# Mutating a minibinder against a dinitrogenase iron-molybdenum cofactor biosynthesis domain-containing protein

Target, from Eubacteriales: MRIAVPSHNGDIYKSCANSRQFMIFEVEDERVVSIEKRYSFIKKPEAVADLLYEYNVSVLICNDIGSRTRKAIRDHHIELIPGVIGEVNDAVIRYLSGERIGVPEYMYTCFNDEN

Starting binder: QIIVVIEADGDNGTFVEREREGAKPPALAIPTNEEENAKEILSFLEEEMSEEGFKNLRIEKKDGKYYVVSDPLN

Modelled complex:
Amino acid sequence: MRIAVPSHNGDIYKSCANSRQFMIFEVEDERVVSIEKRYSFIKKPEAVADLLYEYNVSVLICNDIGSRTRKAIRDHHIELIPGVIGEVNDAVIRYLSGERIGVPEYMYTCFNDEN
Amino acid sequence: QIIVVIEADGDNGTFVEREREGAKPPALAIPTNEEENAKEILSFLEEEMSEEGFKNLRIEKKDGKYYVVSDPLN
């Protein structure tokens, strides 16, 4: 399975749609087996979801996510864990340990979705 | 020998850092559909990835598409 996190300098980036970098974690048997840094300069909400789908991402861990991007992620059947802040590696480790992370209310909240 | 290279990942302004066996990085060619994205990619590579040592980073236009390119290292 693959987990994507919008990132900047090892921290979760504030805005999913505006992130230039995604850290992609390849996970096997609940262990991280590889990490890739992928870059995108396309600032359209639907484009992020399409790219993560093409990358075979099954889980998106993020902070803020706008309604258009959220809908597109859900339409691709990508599990969405929003409202997470802090270091990328820490969030992934906590998720894989079975800890409930993120803020479930972010699944329904309108944030700034200018992109 | 293992080097880190920047490779285009698709046809519209996406790329990846990968570890490759080899001696020298290949020339860069990142396609994008919009000139503004090409300018942002160029600026990002110059500012954030200067340690990669790209030779003659520039934008080229071909057949209505934009490419952020470098020359191969000798």

All structures and binding changes here are computed predictions, not laboratory measurements.

## N12D and I41L

Q: The starting binder is the first template. Its loop residue N12 grazes target I42, and its helix residue I41 rests against target F41. What do N12D and I41L do?

A: The predicted effect is strongly negative, so the template stays. No reliable pose emerges. The added charge or the reshaped hydrophobic side chain could be responsible.

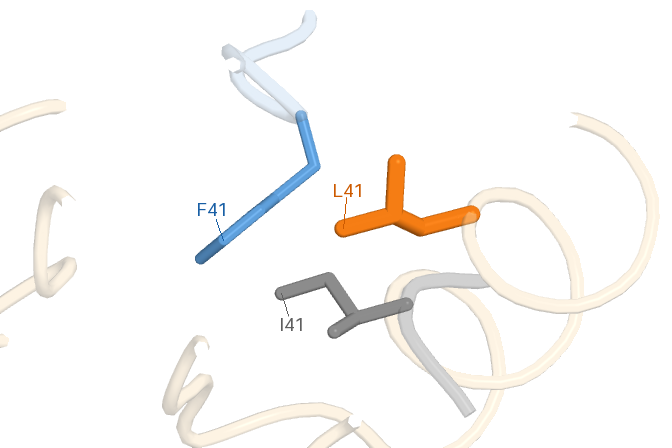
I41L beside target F41, with the old side chain gray, the new one orange and the target blue. Throughout, dashed lines are the polar contacts of just the one model drawn; the discussion ignores those that don't recur across predictions.

## F44Y and E47K

Q: In the binder's helix, F44 lies against target R20, Y39 and F41, while E47 has no lasting contact. How do F44Y and E47K fare?

A: The predicted effect is positive, and this mutant becomes the template. Y44 keeps the contacts with target Y39 and F41, and binder E40 gains a salt bridge to target R20. K47 makes no lasting contact. Tyrosine plausibly preserves aromatic packing while suiting a polar edge, but neither mutation can be credited alone.

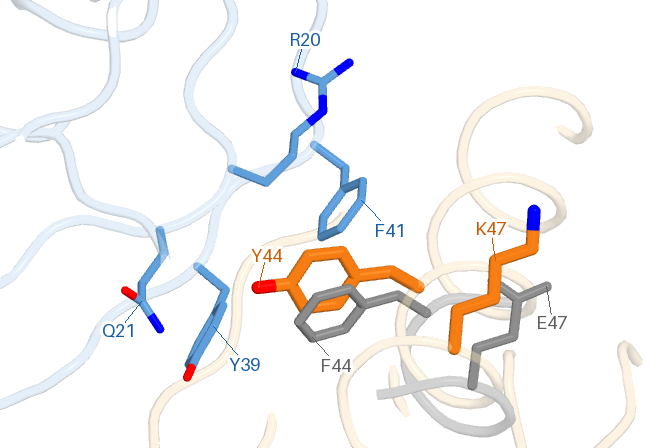
F44Y and E47K with target R20, Q21, Y39 and F41.

## V16H and E40G

Q: Binder strand residue V16 touches target E36 and R38. Binder E40 forms salt bridges with target R20 and K43 and touches F41. What follows from V16H and E40G?

A: The template is kept, as the predicted effect is strongly negative. The mutant has no dependable pose. Glycine removes the acidic side chain and may loosen the helix, while histidine may suit the strand less than valine.

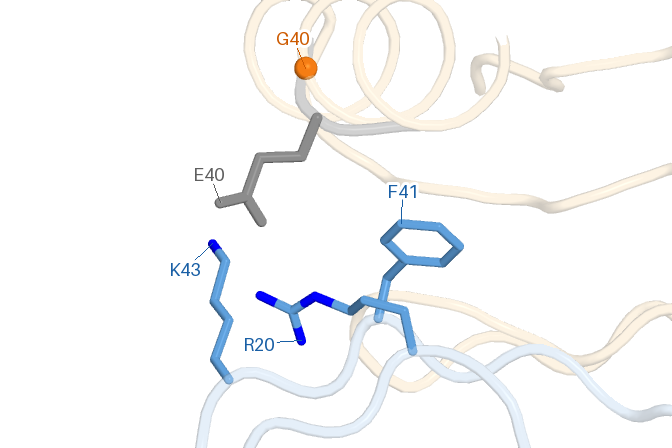
E40G with target R20, F41 and K43.

## I6L and N37Q

Q: Binder I6 has no stable target contact, and binder N37, in the helix, hydrogen-bonds to the backbone of target F41. What about I6L and N37Q?

A: A positive predicted effect makes this the new template. Q37 keeps the hydrogen bond and also packs against target F41, while binder T14 gains contact with target I42. L6 stays off the interface. The longer amide may fit better, though L6 could contribute through the fold.

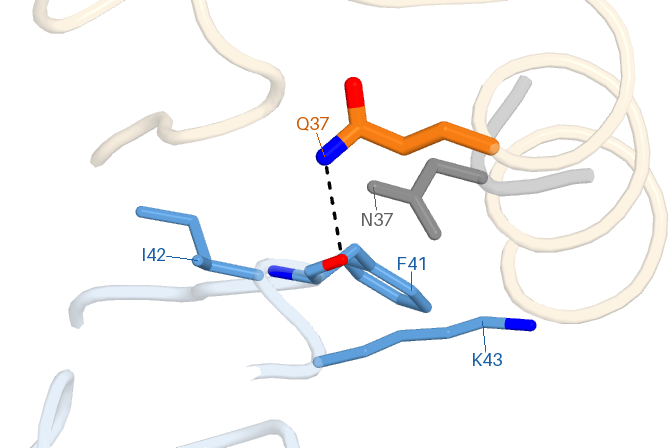
N37Q with target F41, I42 and K43.

## Y66W

Q: Binder Y66 sits on a strand without lasting target contact. Does Y66W matter?

A: The predicted effect is neutral, and the mutation is not kept. W66 makes no contact either, which probably explains the indifference.

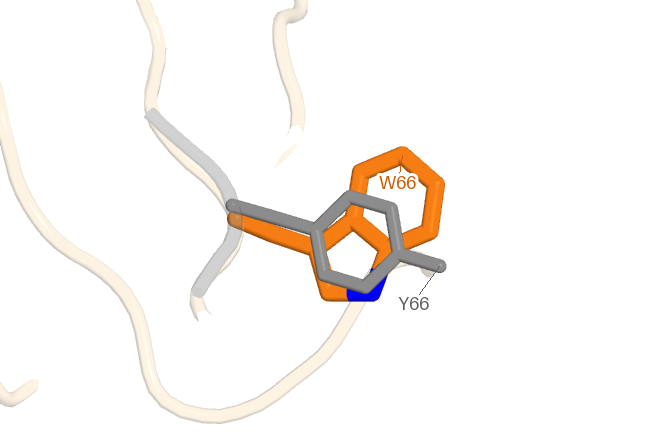
Y66W, with no target residue close enough to draw.

## V4T and P25T

Q: Neither binder V4, in a strand, nor P25, in a loop, holds a target contact. What do V4T and P25T change?

A: The predicted effect is negligible, leaving the template as it is. Both threonines remain off the interface, where added polarity seems tolerated.

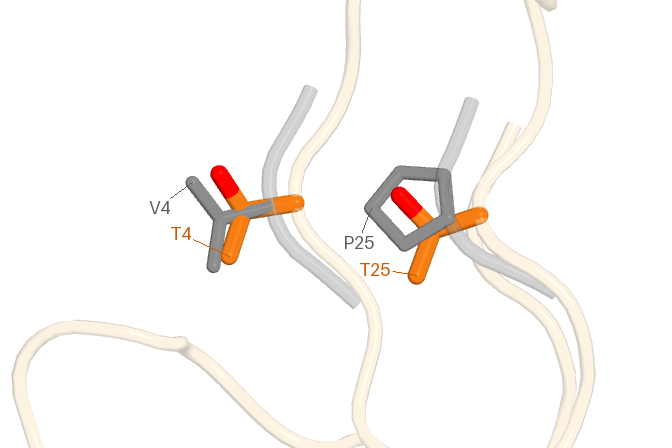
V4T and P25T, with no target residue close enough to draw.

## E46K

Q: Binder helix residue E46 has no stable target partner. What happens when E46K reverses its charge?

A: The template stands, with a neutral predicted effect. K46 finds no partner either, so this charge probably matters little to the target.

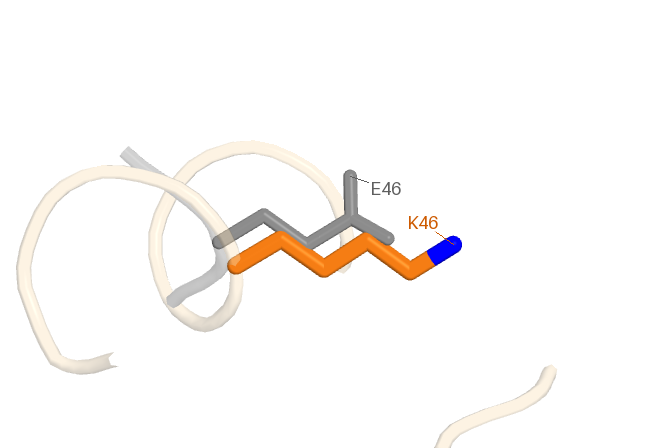
E46K, with no target residue close enough to draw.

## Q37Y and Y44L

Q: Binder Q37 touches target F41 and hydrogen-bonds to its backbone. Binder Y44 now contacts target R20, Y39 and F41. How do Q37Y and Y44L fare?

A: The predicted effect is strongly negative, and both are dropped. No credible pose is found. Losing either the amide at 37 or the broad ring at 44 could undo the fit around target F41.

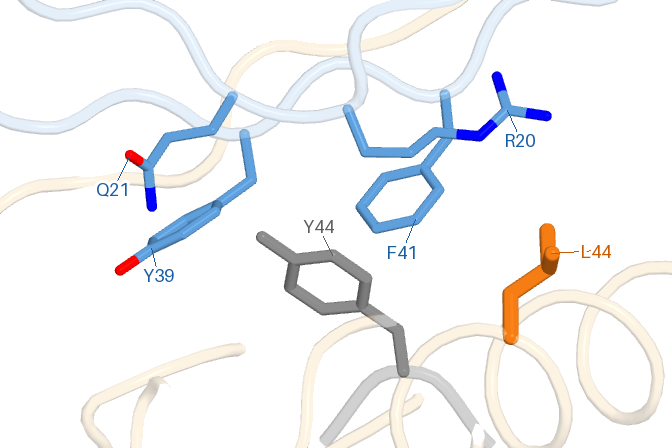
Y44L with target R20, Q21, Y39 and F41.

## D9Y and V16K

Q: Binder loop residue D9 forms a salt bridge with target R38 and a hydrogen bond with Y55. Binder V16 touches target E36 and R38. What do D9Y and V16K do?

A: Their predicted effect is strongly negative, so neither is kept. The pose is unresolved. Target R38 would lose an acidic partner and gain a positive neighbour, and either might hurt.

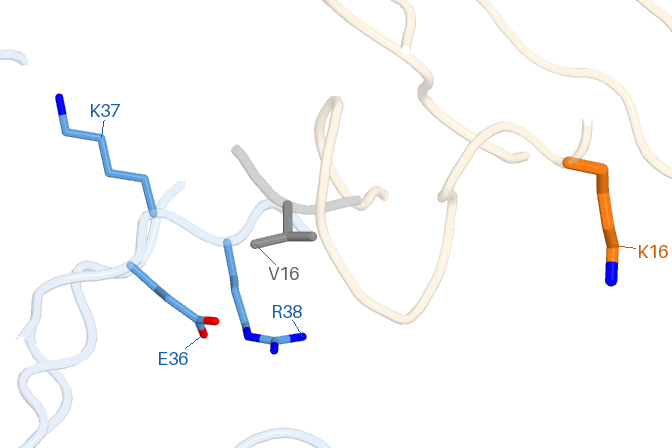
V16K laid onto the template's pose, with target E36, K37 and R38.

## Q37E and E48L

Q: Binder Q37 hydrogen-bonds to the backbone of target F41, and binder helix residue E48 to target H8. What comes of Q37E and E48L?

A: The template survives, because the predicted effect is strongly negative. No trustworthy pose remains. Glutamate lacks glutamine's hydrogen-bond donor and leucine's side chain cannot hydrogen-bond, so both links may be lost.

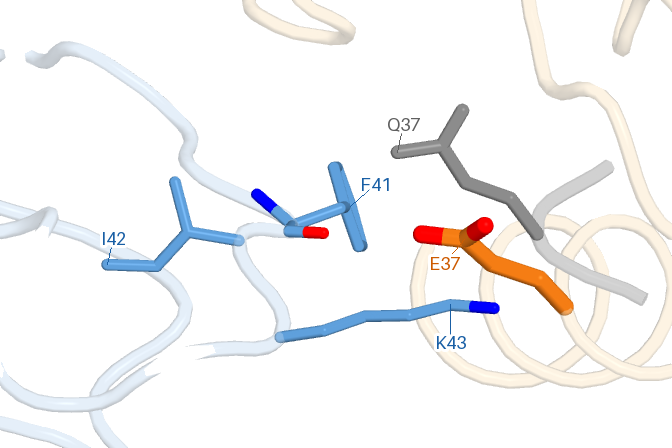
Q37E with target F41, I42 and K43.

## E17Y and Q37R

Q: Binder E17 pairs backbones with target K37, packs against K37 and Y39, and hydrogen-bonds to Y39. Binder Q37 engages target F41. How do E17Y and Q37R fare?

A: The predicted effect is strongly negative, and the mutant is set aside. Y17 retains only the backbone bond. R37 keeps the F41 contacts and reaches target I42, but the pose shifts: binder G13 loses its backbone bond to target F41, and binder T14 loses target I42. The bulkier residues may disturb the strand pairing.

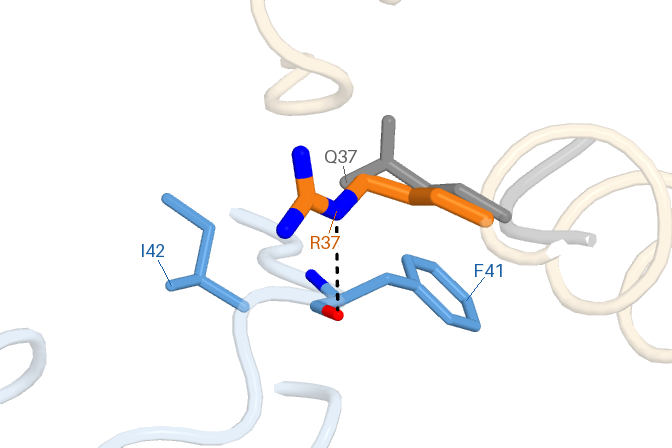
Q37R with target F41 and I42.

## N12F and V16Y

Q: Binder N12 now rests against target I42, and binder V16 against target E36 and R38. What results from N12F and V16Y?

A: With a strongly negative predicted effect, the template is unchanged. No convincing pose appears. Either ring may be too large for its site.

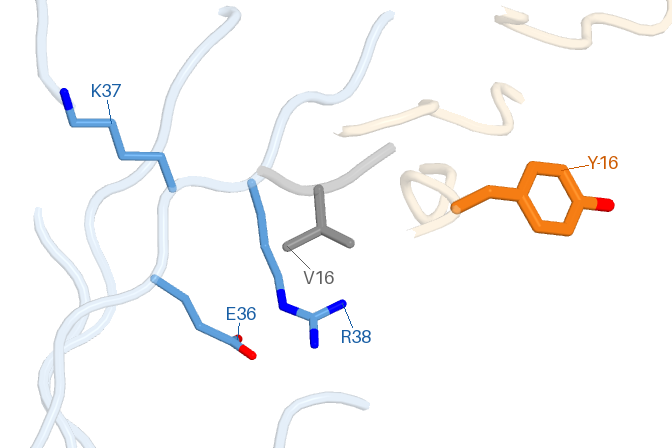
V16Y laid onto the template's pose, with target E36, K37 and R38.

## N12Q

Q: Binder N12 touches target I42. What does N12Q, one methylene longer, do by itself?

A: Its predicted effect is strongly negative, and N12 stays. Q12 holds no contact and the pose shifts. Binder G13 and Q37 lose their hydrogen bonds to target F41, and binder T14 loses target I42. Asparagine's exact geometry may shape this loop, which would also fit the results with aspartate and phenylalanine.

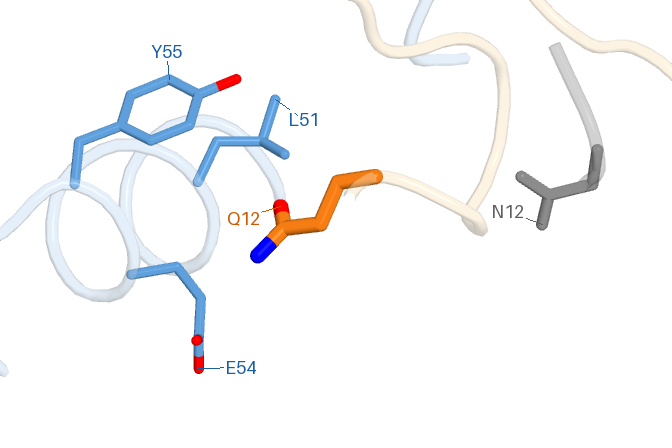
N12Q with target L51, E54 and Y55, the old binder laid onto the new pose.

## E52F

Q: Binder helix residue E52 has no lasting target contact. Does E52F make a difference?

A: The predicted effect is positive, and the mutant becomes the template. F52 has no lasting target contact either, so the contacts do not explain the gain.

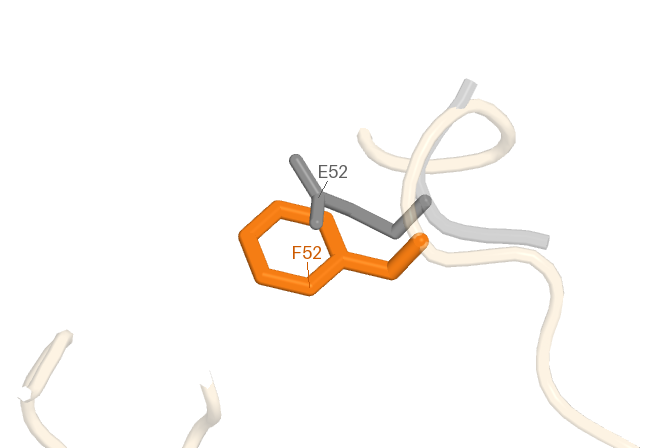
E52F, with no target residue close enough to draw.

## Y44V

Q: Binder Y44 lies against target R20, Y39 and F41. What does Y44V do?

A: The predicted effect is strongly negative, so Y44 remains. No reliable pose forms. Valine is probably too small to cover this patch and is less suited to a helix. Both phenylalanine and tyrosine support a pose, suggesting that the ring matters.

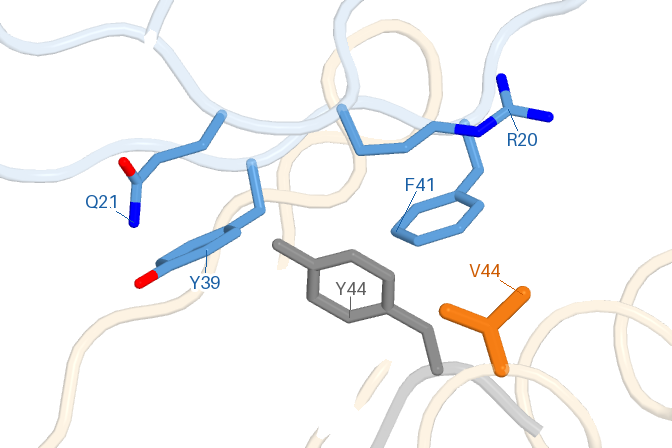
Y44V laid onto the template's pose, with target R20, Q21, Y39 and F41.

## M49L

Q: Binder M49, in the helix, touches target Y39. How does M49L fare?

A: The predicted effect is neutral, and the template keeps M49. L49 still touches target Y39, although binder T14 loses target I42. Either hydrophobic side chain seems adequate.

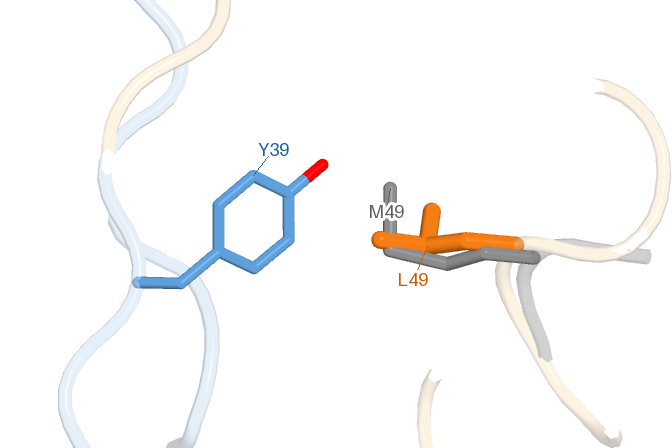
M49L beside target Y39.

## T14E and E40D

Q: Binder strand residue T14 contacts target S40, I42 and L51. Binder E40 forms salt bridges with target R20 and K43 and touches F41. What do T14E and E40D do?

A: Their predicted effect is neutral, and neither is carried forward. Of threonine's partners, E14 keeps only S40, but it hydrogen-bonds to target Y55 as binder D9 loses that bond. D40 merely brushes target R20 and F41. The salt bridges may be dispensable, or the mutations may offset each other.

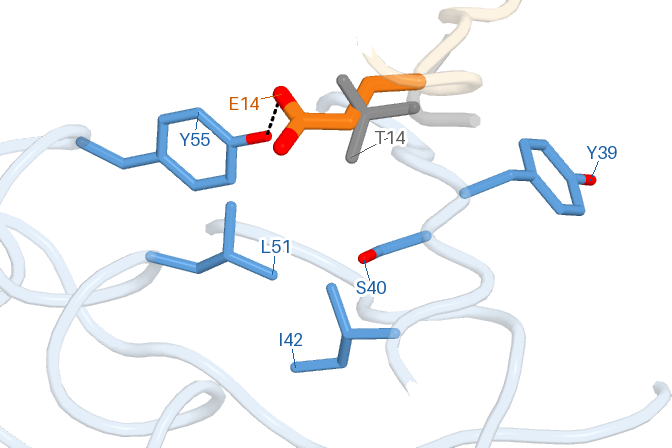
T14E with target Y39, S40, I42, L51 and Y55.

## What the target wants

The best design carries I6L, N37Q, F44Y, E47K and E52F. Its modelled interface is confident, and its predicted binding is far better than the starting binder's.

Final binder: QIIVVLEADGDNGTFVEREREGAKPPALAIPTNEEEQAKEILSYLEKEMSEFGFKNLRIEKKDGKYYVVSDPLN

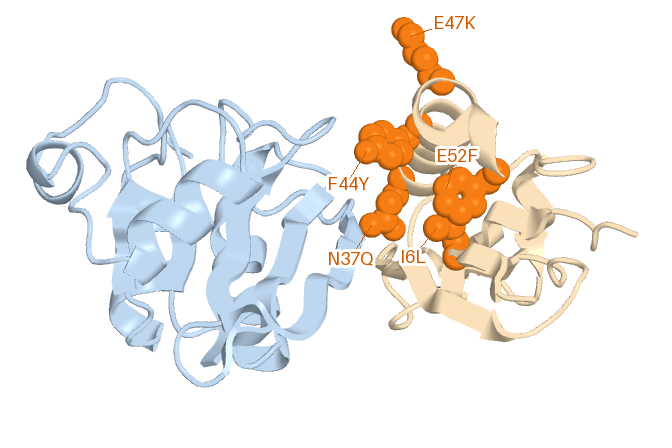
The final complex, target pale blue and binder pale orange, with side chains that differ from the start as orange spheres.

The predictions favor a binder that pairs with the target's strand, through backbone bonds from binder G13, F15 and E17 to target F41, Y39 and K37, respectively. Target Y39 and F41 take hydrophobic cover from binder F15, I41, an aromatic ring at 44, and methionine or leucine at 49. The predictions also favor asparagine at binder 12 and an amide at 37, with glutamine in the best design.

Charged and polar pairs surround this core: binder D9 with target R38 and Y55, binder R18 with target E36, binder E40 with target R20 and K43, and binder E48 with target H8. None is tested alone.

The clearest things to avoid are lengthening binder N12 and shrinking Y44 to valine. Larger residues at binder 16, and tyrosine or a charge at 37, also accompany large predicted losses, though always alongside another mutation. Positions off the interface are generally tolerant, and E52F shows that they can still improve predicted binding.